# Reading a minibinder's interface with a clostridial LTD domain-containing protein

The surface we are looking at is built mostly of strands, with aromatic and other nonpolar side chains in the middle and charged residues around the rim. It belongs to an LTD domain-containing protein from Clostridium, and a 94-residue minibinder covers it mainly with its second and third helices. None of these binders has been made or tested, so every structure and outcome is a computed prediction.

Here is the target: MSTNVKIAFINNNIKERNGELHLNDEWIRIENVSNRRINMFGWELWHWKPSKQYSLIYRFPKRIDNLFWTLDPGEIIILFTGYGSNKFIEETSDHKSEFHFYCGKNSFIWNNAGDIACLFDTESMTSTLAVP

And here is the starting binder: DEEDEDEEEEEELGENGEDLEPRIEKIISQLEDLLDKLKKGQKPDARRLRRVLRKAAIVVQSDSEVAKKYQPELLNLAADIFYLLKEKAEKKQQ

The two are predicted to dock like this:
């Protein structure tokens, strides 16, 4: 039994641009680190601040632009905090194929060190990562 | 797409006008049962686990004076569950 999809990185070192903070500069990278194609429909990402609060942040959809999607080996997900349209960005010489999903929040999620991002597949919690 | 929905509908606290306190006490009992299963090394039904945690999260985030009385207990139960789940997830990664 091995972990096949993991939370790989939390990007939360947000800098002002033109005097403004941008919600989509905050994001989480999730990676398929297995050699198998993974269907993530119904998988969930949760935020947990021990002894204080926890909540469901994002539930992965069945389709992107009306097409079924899967996370193939080595592909990544970027889950942005703010608003946007889900999309697939094909591999280039510079990066592997990646999916963009959007939490649709009006405030930053991952700005408190020690909070925990928790990824659930359909059977159990399968990956965690502490906010730096 | 939006046509694909969860297999189970979420229940929301307070929507039907029922007394909030019995509903919160039911959530506590459900969390205690799930925690007991996890402590015994059993694997509770994952969809039920997440549903009960979501219901408890709503109470934890509520400004209701009734809800506030139960928030410390709910948070302790949820924390115990999250710690056990995290421990299991970390062992699988090793």
């Amino acid at each position: 039994m091995s972990t096949n999809v993991k939370i790989a990185f939390i990007n939360n070192n947000i800098k002002e641009r033109n005097g403004e903070l941008h919600l989509n500069d905050e994001w989480i990278r999730i990676e398929n680190v297995s050699n198998r194609r993974i269907n993530m429909f119904g998988w969930e990402l949760w935020h947990w601040k021990p002894s204080k609060q926890y909540s469901l942040i994002y539930r992965f959809p069945k389709r992107i632009d009306n097409l079924f999607w899967t996370l193939d080996p080595g592909e990544i997900i970027i889950l942005f905090t703010g608003y946007g349209s889900n999309k697939f960005i094909e591999e280039t010489s510079d990066h592997k194929s990646e999916f963009h999903f959007y939490c649709g929040k009006n405030s930053f999620i991952w700005n408190n060190a020690g909070d925990i991002a928790c990824l659930f597949d359909t059977e159990s919690m399968t990956s965690t990562l502490a906010v730096p | 797409d939006e046509e694909d929905e969860d297999e189970e509908e979420e229940e929301e606290l307070g929507e039907n006008g029922e007394d909030l306190e019995p509903r919160i006490e039911k959530i506590i009992s459900q969390l205690e049962d799930l925690l007991d299963k996890l402590k015994k090394g059993q694997k509770p039904d994952a969809r039920r686990l997440r549903r009960v945690l979501r219901k408890a999260a709503i109470v934890v985030q509520s400004d209701s004076e009734v809800a506030k009385k139960y928030q410390p207990e709910l948070l302790n139960l949820a924390a115990d569950i999250f710690y056990l789940l995290k421990e299991k997830a970390e062992k699988k990664q090793q």

Each candidate makes changes to the baseline, the best binder so far, and is compared with it.

## Leu53 to Ser, Arg54 to Glu, Ala79 to Ser

We alter the binder at these three positions, and its predicted grip loosens sharply, leaving no reliable pose. In the baseline, Leu53 rests on the target's Trp46 and Tyr54, Arg54 forms a salt bridge with target Glu44, and Ala79 only grazes target Trp48. Serine at 53 gives up nonpolar bulk and glutamate would face a like charge, so either could contribute. We keep the baseline.

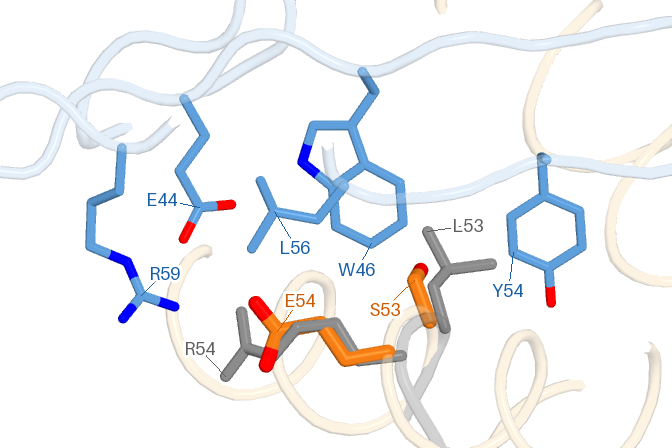
Arg54 to Glu and Leu53 to Ser are laid onto the baseline pose near target Glu44, Trp46 and Tyr54, with old side chains gray, new ones orange and target residues blue. Dashes in these pictures mark polar contacts in a single prediction; the text goes by what most predictions agree on, which may be fewer bonds.

## Leu53 to Pro, Phe82 to Val, Tyr83 to Phe

Predicted binding after these changes deteriorates badly, and no convincing complex emerges. The binder's Phe82 normally touches the target's Trp48, Tyr54, Cys118, Phe120 and Met125, a span that valine probably cannot cover. Proline may also distort the second helix, while position 83, beside target Trp48, loses only a hydroxyl.

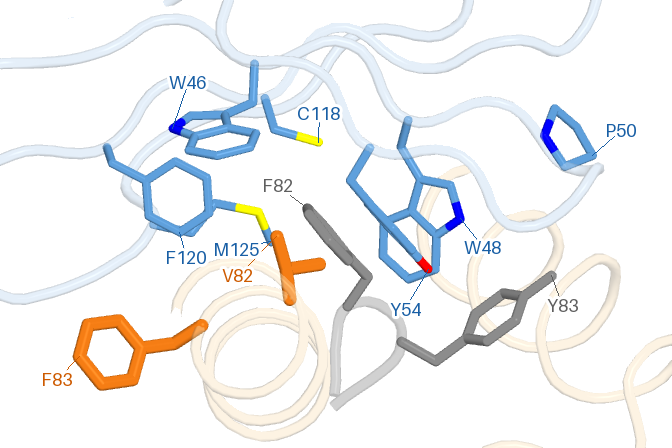
Phe82 to Val and Tyr83 to Phe appear with target Trp48, Tyr54 and Phe120.

## Lys43 to Glu, Ala78 to Trp, Phe82 to Tyr

If we apply these changes, binding is expected to go far down, with the pose left uncertain. The binder's Lys43 pairs with target Glu123, an attraction that glutamate would reverse. Tryptophan may crowd target Tyr54, where Ala78 sits, and tyrosine at 82 brings a hydroxyl into largely nonpolar surroundings.

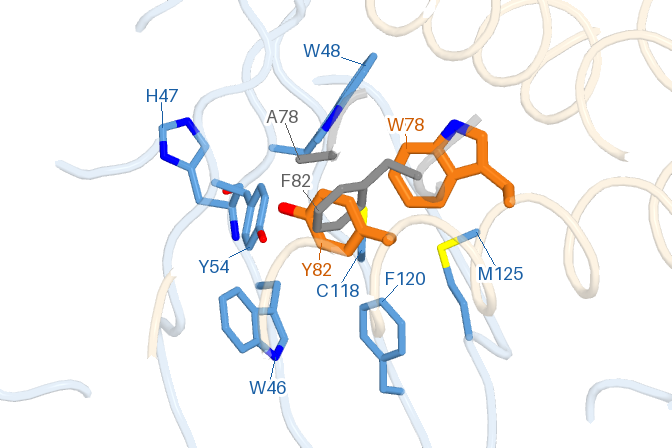
Phe82 to Tyr and Ala78 to Trp are shown with target Trp48, Tyr54 and Phe120.

## Ala78 to Val, Glu90 to Lys

For this pair, the computed verdict is strongly destabilizing, with no dependable placement. The binder's Glu90 hardly reaches target Thr128, whereas Ala78 lies against target Tyr54. Perhaps even valine is too large there, though the charge reversal could also matter.

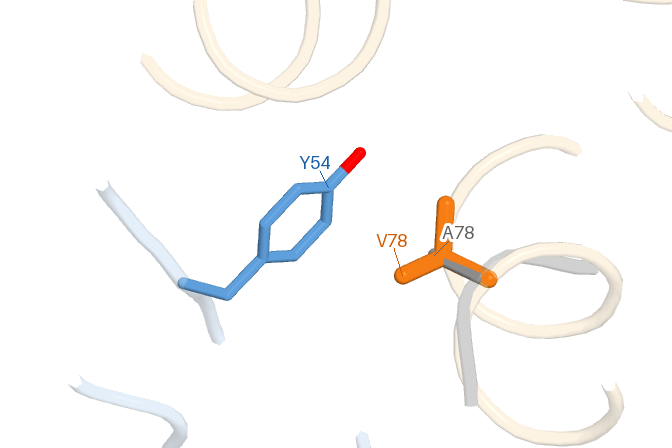
Ala78 to Val is laid onto the baseline pose beside target Tyr54.

## Ala57 to Leu, Leu75 to Val

These changes leave the predicted grip about as it was. Leucine at 57 keeps alanine's packing and backbone hydrogen bond with target Tyr54, and also reaches target Ser55. Valine at 75 stays on target Lys52 but trades Tyr54 for Ser51. Gains and losses may cancel, and the baseline stands.

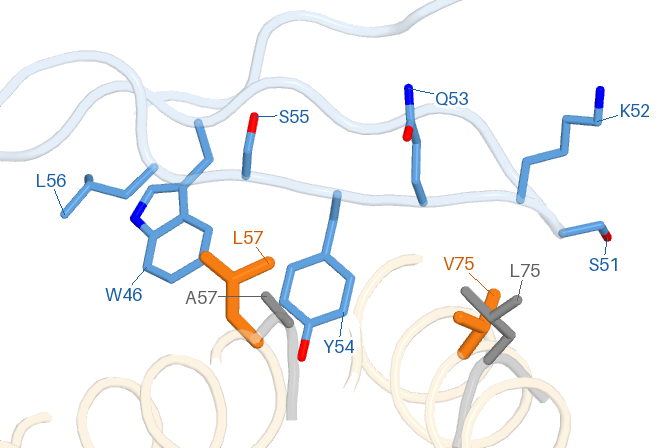
Leu75 to Val and Ala57 to Leu appear with target Ser51, Lys52, Tyr54 and Ser55.

## Leu75 to Tyr, Leu85 to Tyr

Modelled binding with the two tyrosines deteriorates greatly, and the binder finds no clear position. Its Leu75 ordinarily meets target Lys52 and Tyr54, and its Leu85 meets target Phe120 and Met125. A rigid, polar-tipped ring may fit poorly at either site.

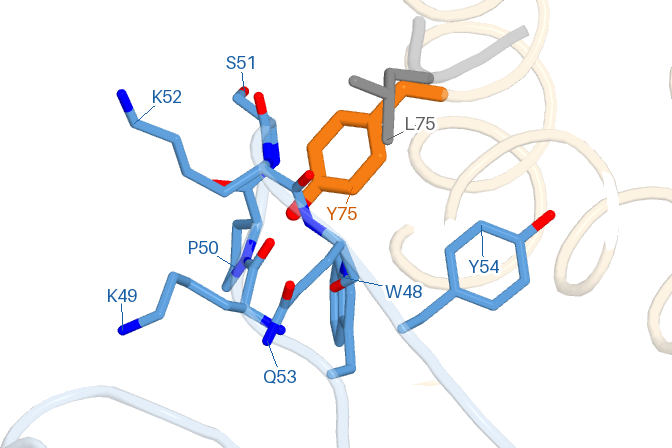
Leu75 to Tyr is overlaid on the baseline pose near target Lys52 and Tyr54.

## Ala46 to Gln, Phe82 to Arg

Make these changes, and predicted binding drops steeply, without a trustworthy pose. Glutamine needs more room than the binder's Ala46 occupies against target Glu123. Arginine looks the likelier problem, since it puts a charge where Phe82 nestles among the target's aromatic and sulfur-containing side chains.

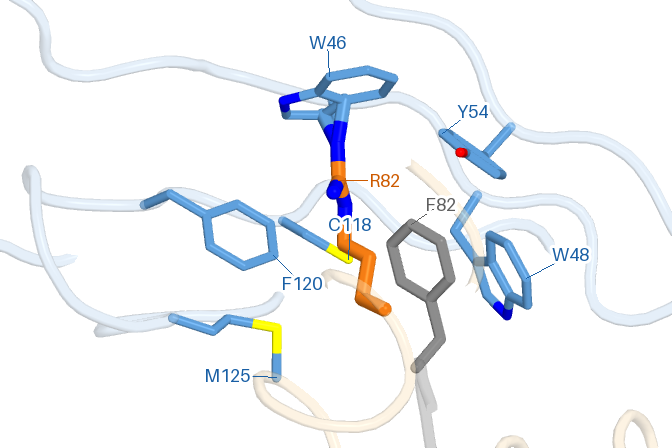
Phe82 to Arg is shown among target Trp48, Tyr54, Cys118, Phe120 and Met125.

## Val60 to Ile

The computed verdict on this change is strongly stabilizing. The binder's Val60 has no lasting contact with the target, but isoleucine, one carbon larger, reaches target Tyr54. Covering more of that ring plausibly explains the gain, even though binder Phe82 loses touch with target Phe120. This candidate becomes the baseline.

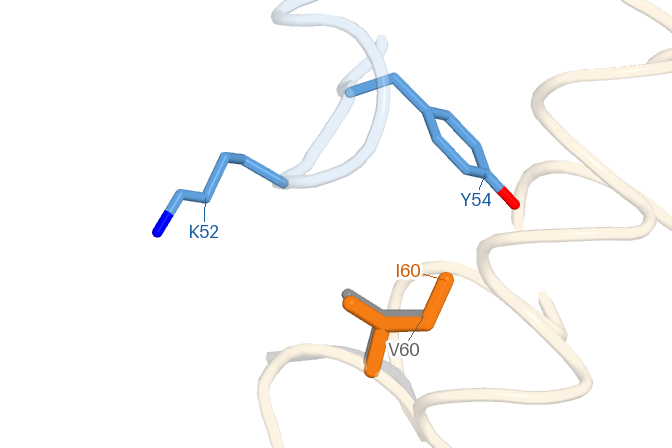
Val60 to Ile appears beside target Lys52 and Tyr54.

## Asp1 to Glu, Gln93 to Lys

We alter both ends of the binder, and the predicted grip slackens so much that the pose is unresolved. Asp1 merely brushes target Lys62 and Arg63, while Gln93 hydrogen-bonds to target Ser127. Lysine might lose that bond, but these peripheral contacts hardly explain so large an effect.

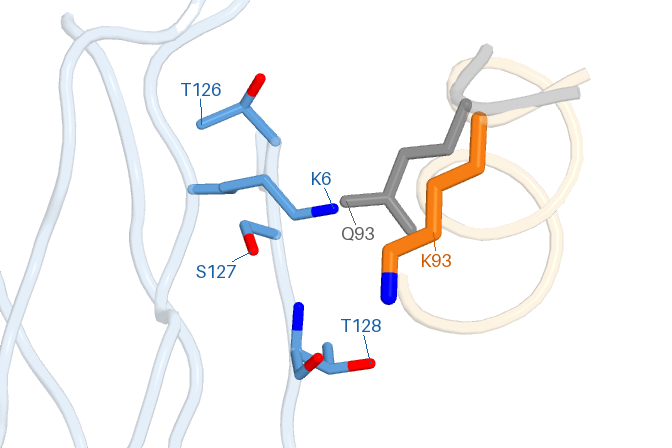
Gln93 to Lys is laid onto the baseline pose near target Thr126, Ser127 and Thr128.

## Lys86 to Gly

Predicted binding after this lone change deteriorates severely, with no credible complex. The binder's Lys86 lies against target Ile116 and Thr128, presumably using its hydrocarbon stem. Glycine removes that packing and may weaken the third helix too.

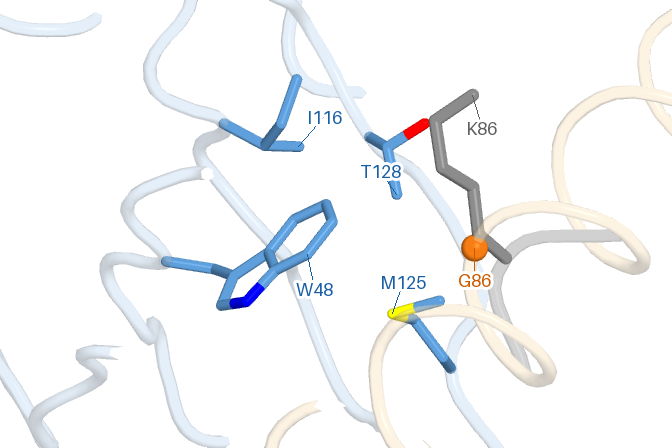
Lys86 to Gly is shown with target Trp48, Ile116, Met125 and Thr128.

## Tyr83 to Ala

If we remove this ring, binding is expected to stay roughly flat. The binder's Tyr83 leans on target Trp48, which alanine scarcely reaches, so that contact appears dispensable. With no clear gain, the baseline keeps its tyrosine.

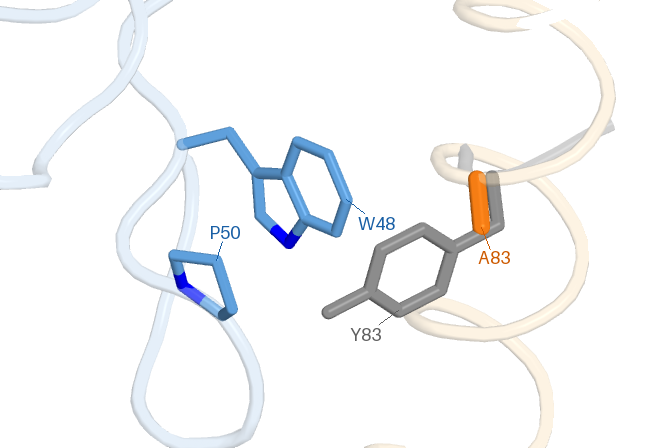
Tyr83 to Ala appears near target Trp48 and Pro50.

## Arg50 to Met, Leu85 to Glu

Here the prediction is heavily destabilizing, and the pose becomes unreliable. The binder's Arg50 forms a salt bridge with target Glu44, hydrogen-bonds to the backbone of target Gly42, and lies across target Trp46 and Phe120. Methionine could mimic only the packing. Glutamate at 85, meanwhile, would press a charge against target Phe120 and Met125.

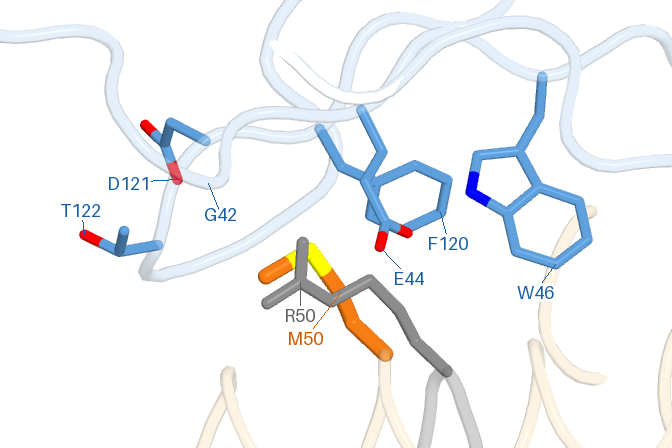
Arg50 to Met is shown with target Gly42, Glu44, Trp46 and Phe120.

## Gln61 to Val, Tyr83 to Phe, Leu85 to Trp

Altered this way, the binder has a much looser predicted grip and no settled placement. Its Gln61 only skims target Tyr54 and Ser55, and position 83 has already tolerated alanine. Suspicion therefore falls on tryptophan crowding target Phe120 and Met125, although this candidate cannot isolate it.

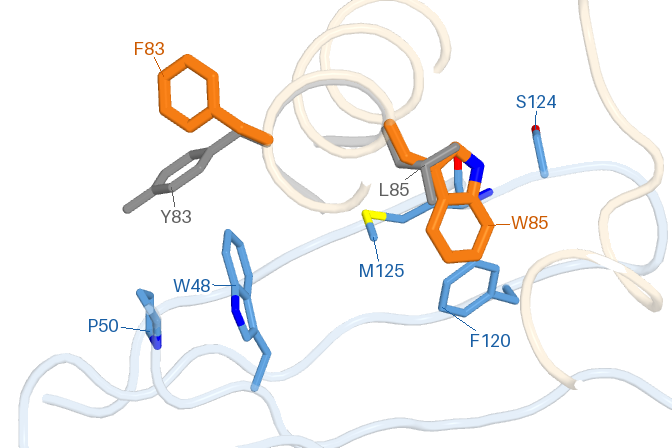
Tyr83 to Phe and Leu85 to Trp are overlaid on the baseline pose near target Trp48, Phe120 and Met125.

## Leu75 to Val, Ala89 to Met

Predicted binding after this pair improves. Valine keeps target Lys52 and adds Ser51, while the long, flexible methionine extends alanine's contact with target Met125 and Thr126 onward to Ser127 and Thr128.

Other binder residues adjust. Arg50 moves its hydrogen bond from the target backbone at Gly42 to Asp121, Lys86 exchanges target Ile116 for Met125, and Phe82 leaves Met125. Methionine is an appealing explanation, but neither change is tried alone. Both enter the baseline.

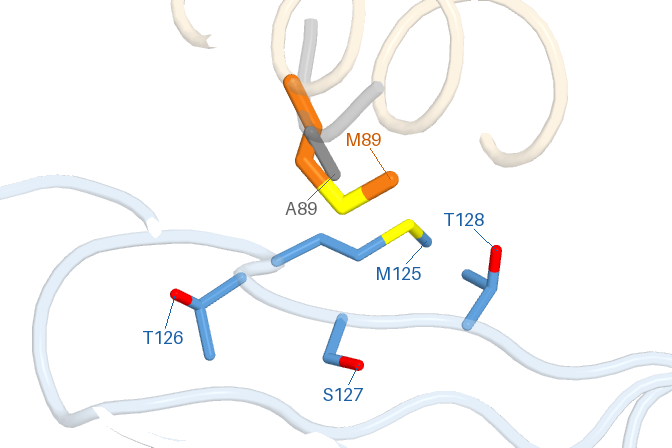
Ala89 to Met appears along target Met125, Thr126, Ser127 and Thr128.

## Arg54 to Tyr, Leu85 to Ser

With these changes, expected binding falls a long way, and no pose is convincing. In this baseline, the binder's Arg54 simply rests on target Trp46, where a tyrosine ring may fit awkwardly. Serine at 85 would give up leucine's nonpolar cover of target Phe120 and Met125.

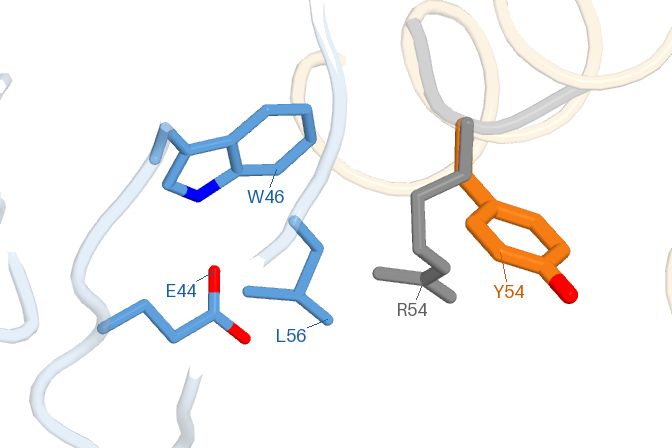
Arg54 to Tyr is laid onto the baseline pose near target Glu44, Trp46 and Leu56.

## Arg54 to Gln, Ala79 to Asp, Lys86 to Ile

The computed verdict on this trio is stabilizing. Glutamine keeps target Trp46 and adds Leu56. Where Ala79 only grazes target Trp48, aspartate hydrogen-bonds to it and to the backbone of target Ser51, and touches Pro50. Isoleucine retains target Met125 and Thr128 and adds Trp48, suggesting that position 86 needs packing more than charge. Binder Phe82 also regains target Met125. We cannot divide the credit, and all three changes go forward.

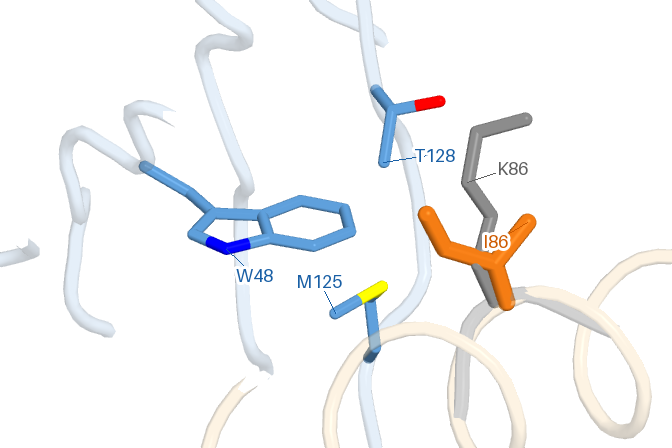
Lys86 to Ile is shown with target Trp48, Met125 and Thr128.

## What this target wants

That candidate is the best overall, with a confidently modelled interface and far better predicted binding than the start. It carries Arg54 to Gln, Val60 to Ile, Leu75 to Val, Ala79 to Asp, Lys86 to Ile and Ala89 to Met.

Its sequence is: DEEDEDEEEEEELGENGEDLEPRIEKIISQLEDLLDKLKKGQKPDARRLRRVLQKAAIVIQSDSEVAKKYQPELVNLADDIFYLLIEKMEKKQQ

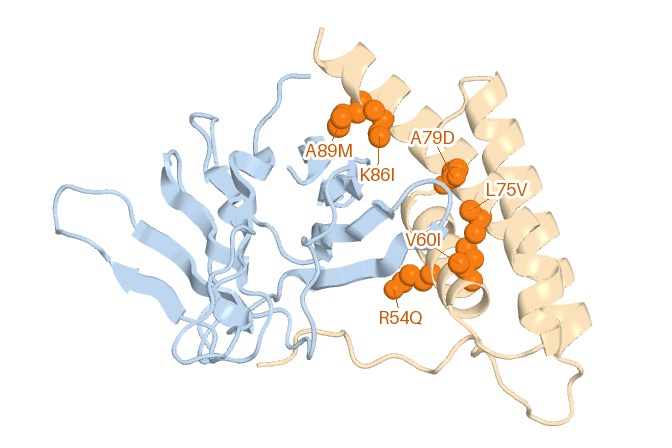
The whole final complex shows the target in pale blue, the binder in pale orange and side chains that differ from the start as orange spheres.

The predictions favor closely fitted nonpolar side chains over the target's aromatic patch. On the binder, that means Leu53, Ile60 and a small Ala78 around target Tyr54, Phe82 in the center, and Leu85 on target Phe120 and Met125. Position 86 seems to need a side chain that packs, and Met89 usefully appears to extend coverage along the target strand.

Around that core, they favor polar groups with partners: binder Lys43 with target Glu123, Arg50 with target Glu44, and Asp79 with target Trp48 and Ser51. Binder positions 57 and 83 look more forgiving, and 54 accepts a neutral glutamine.

They argue against glycine at binder position 86. More tentatively, because those changes come in groups, they argue against enlarging Ala78, replacing Leu53, Phe82 or Leu85, and placing charge in the nonpolar center.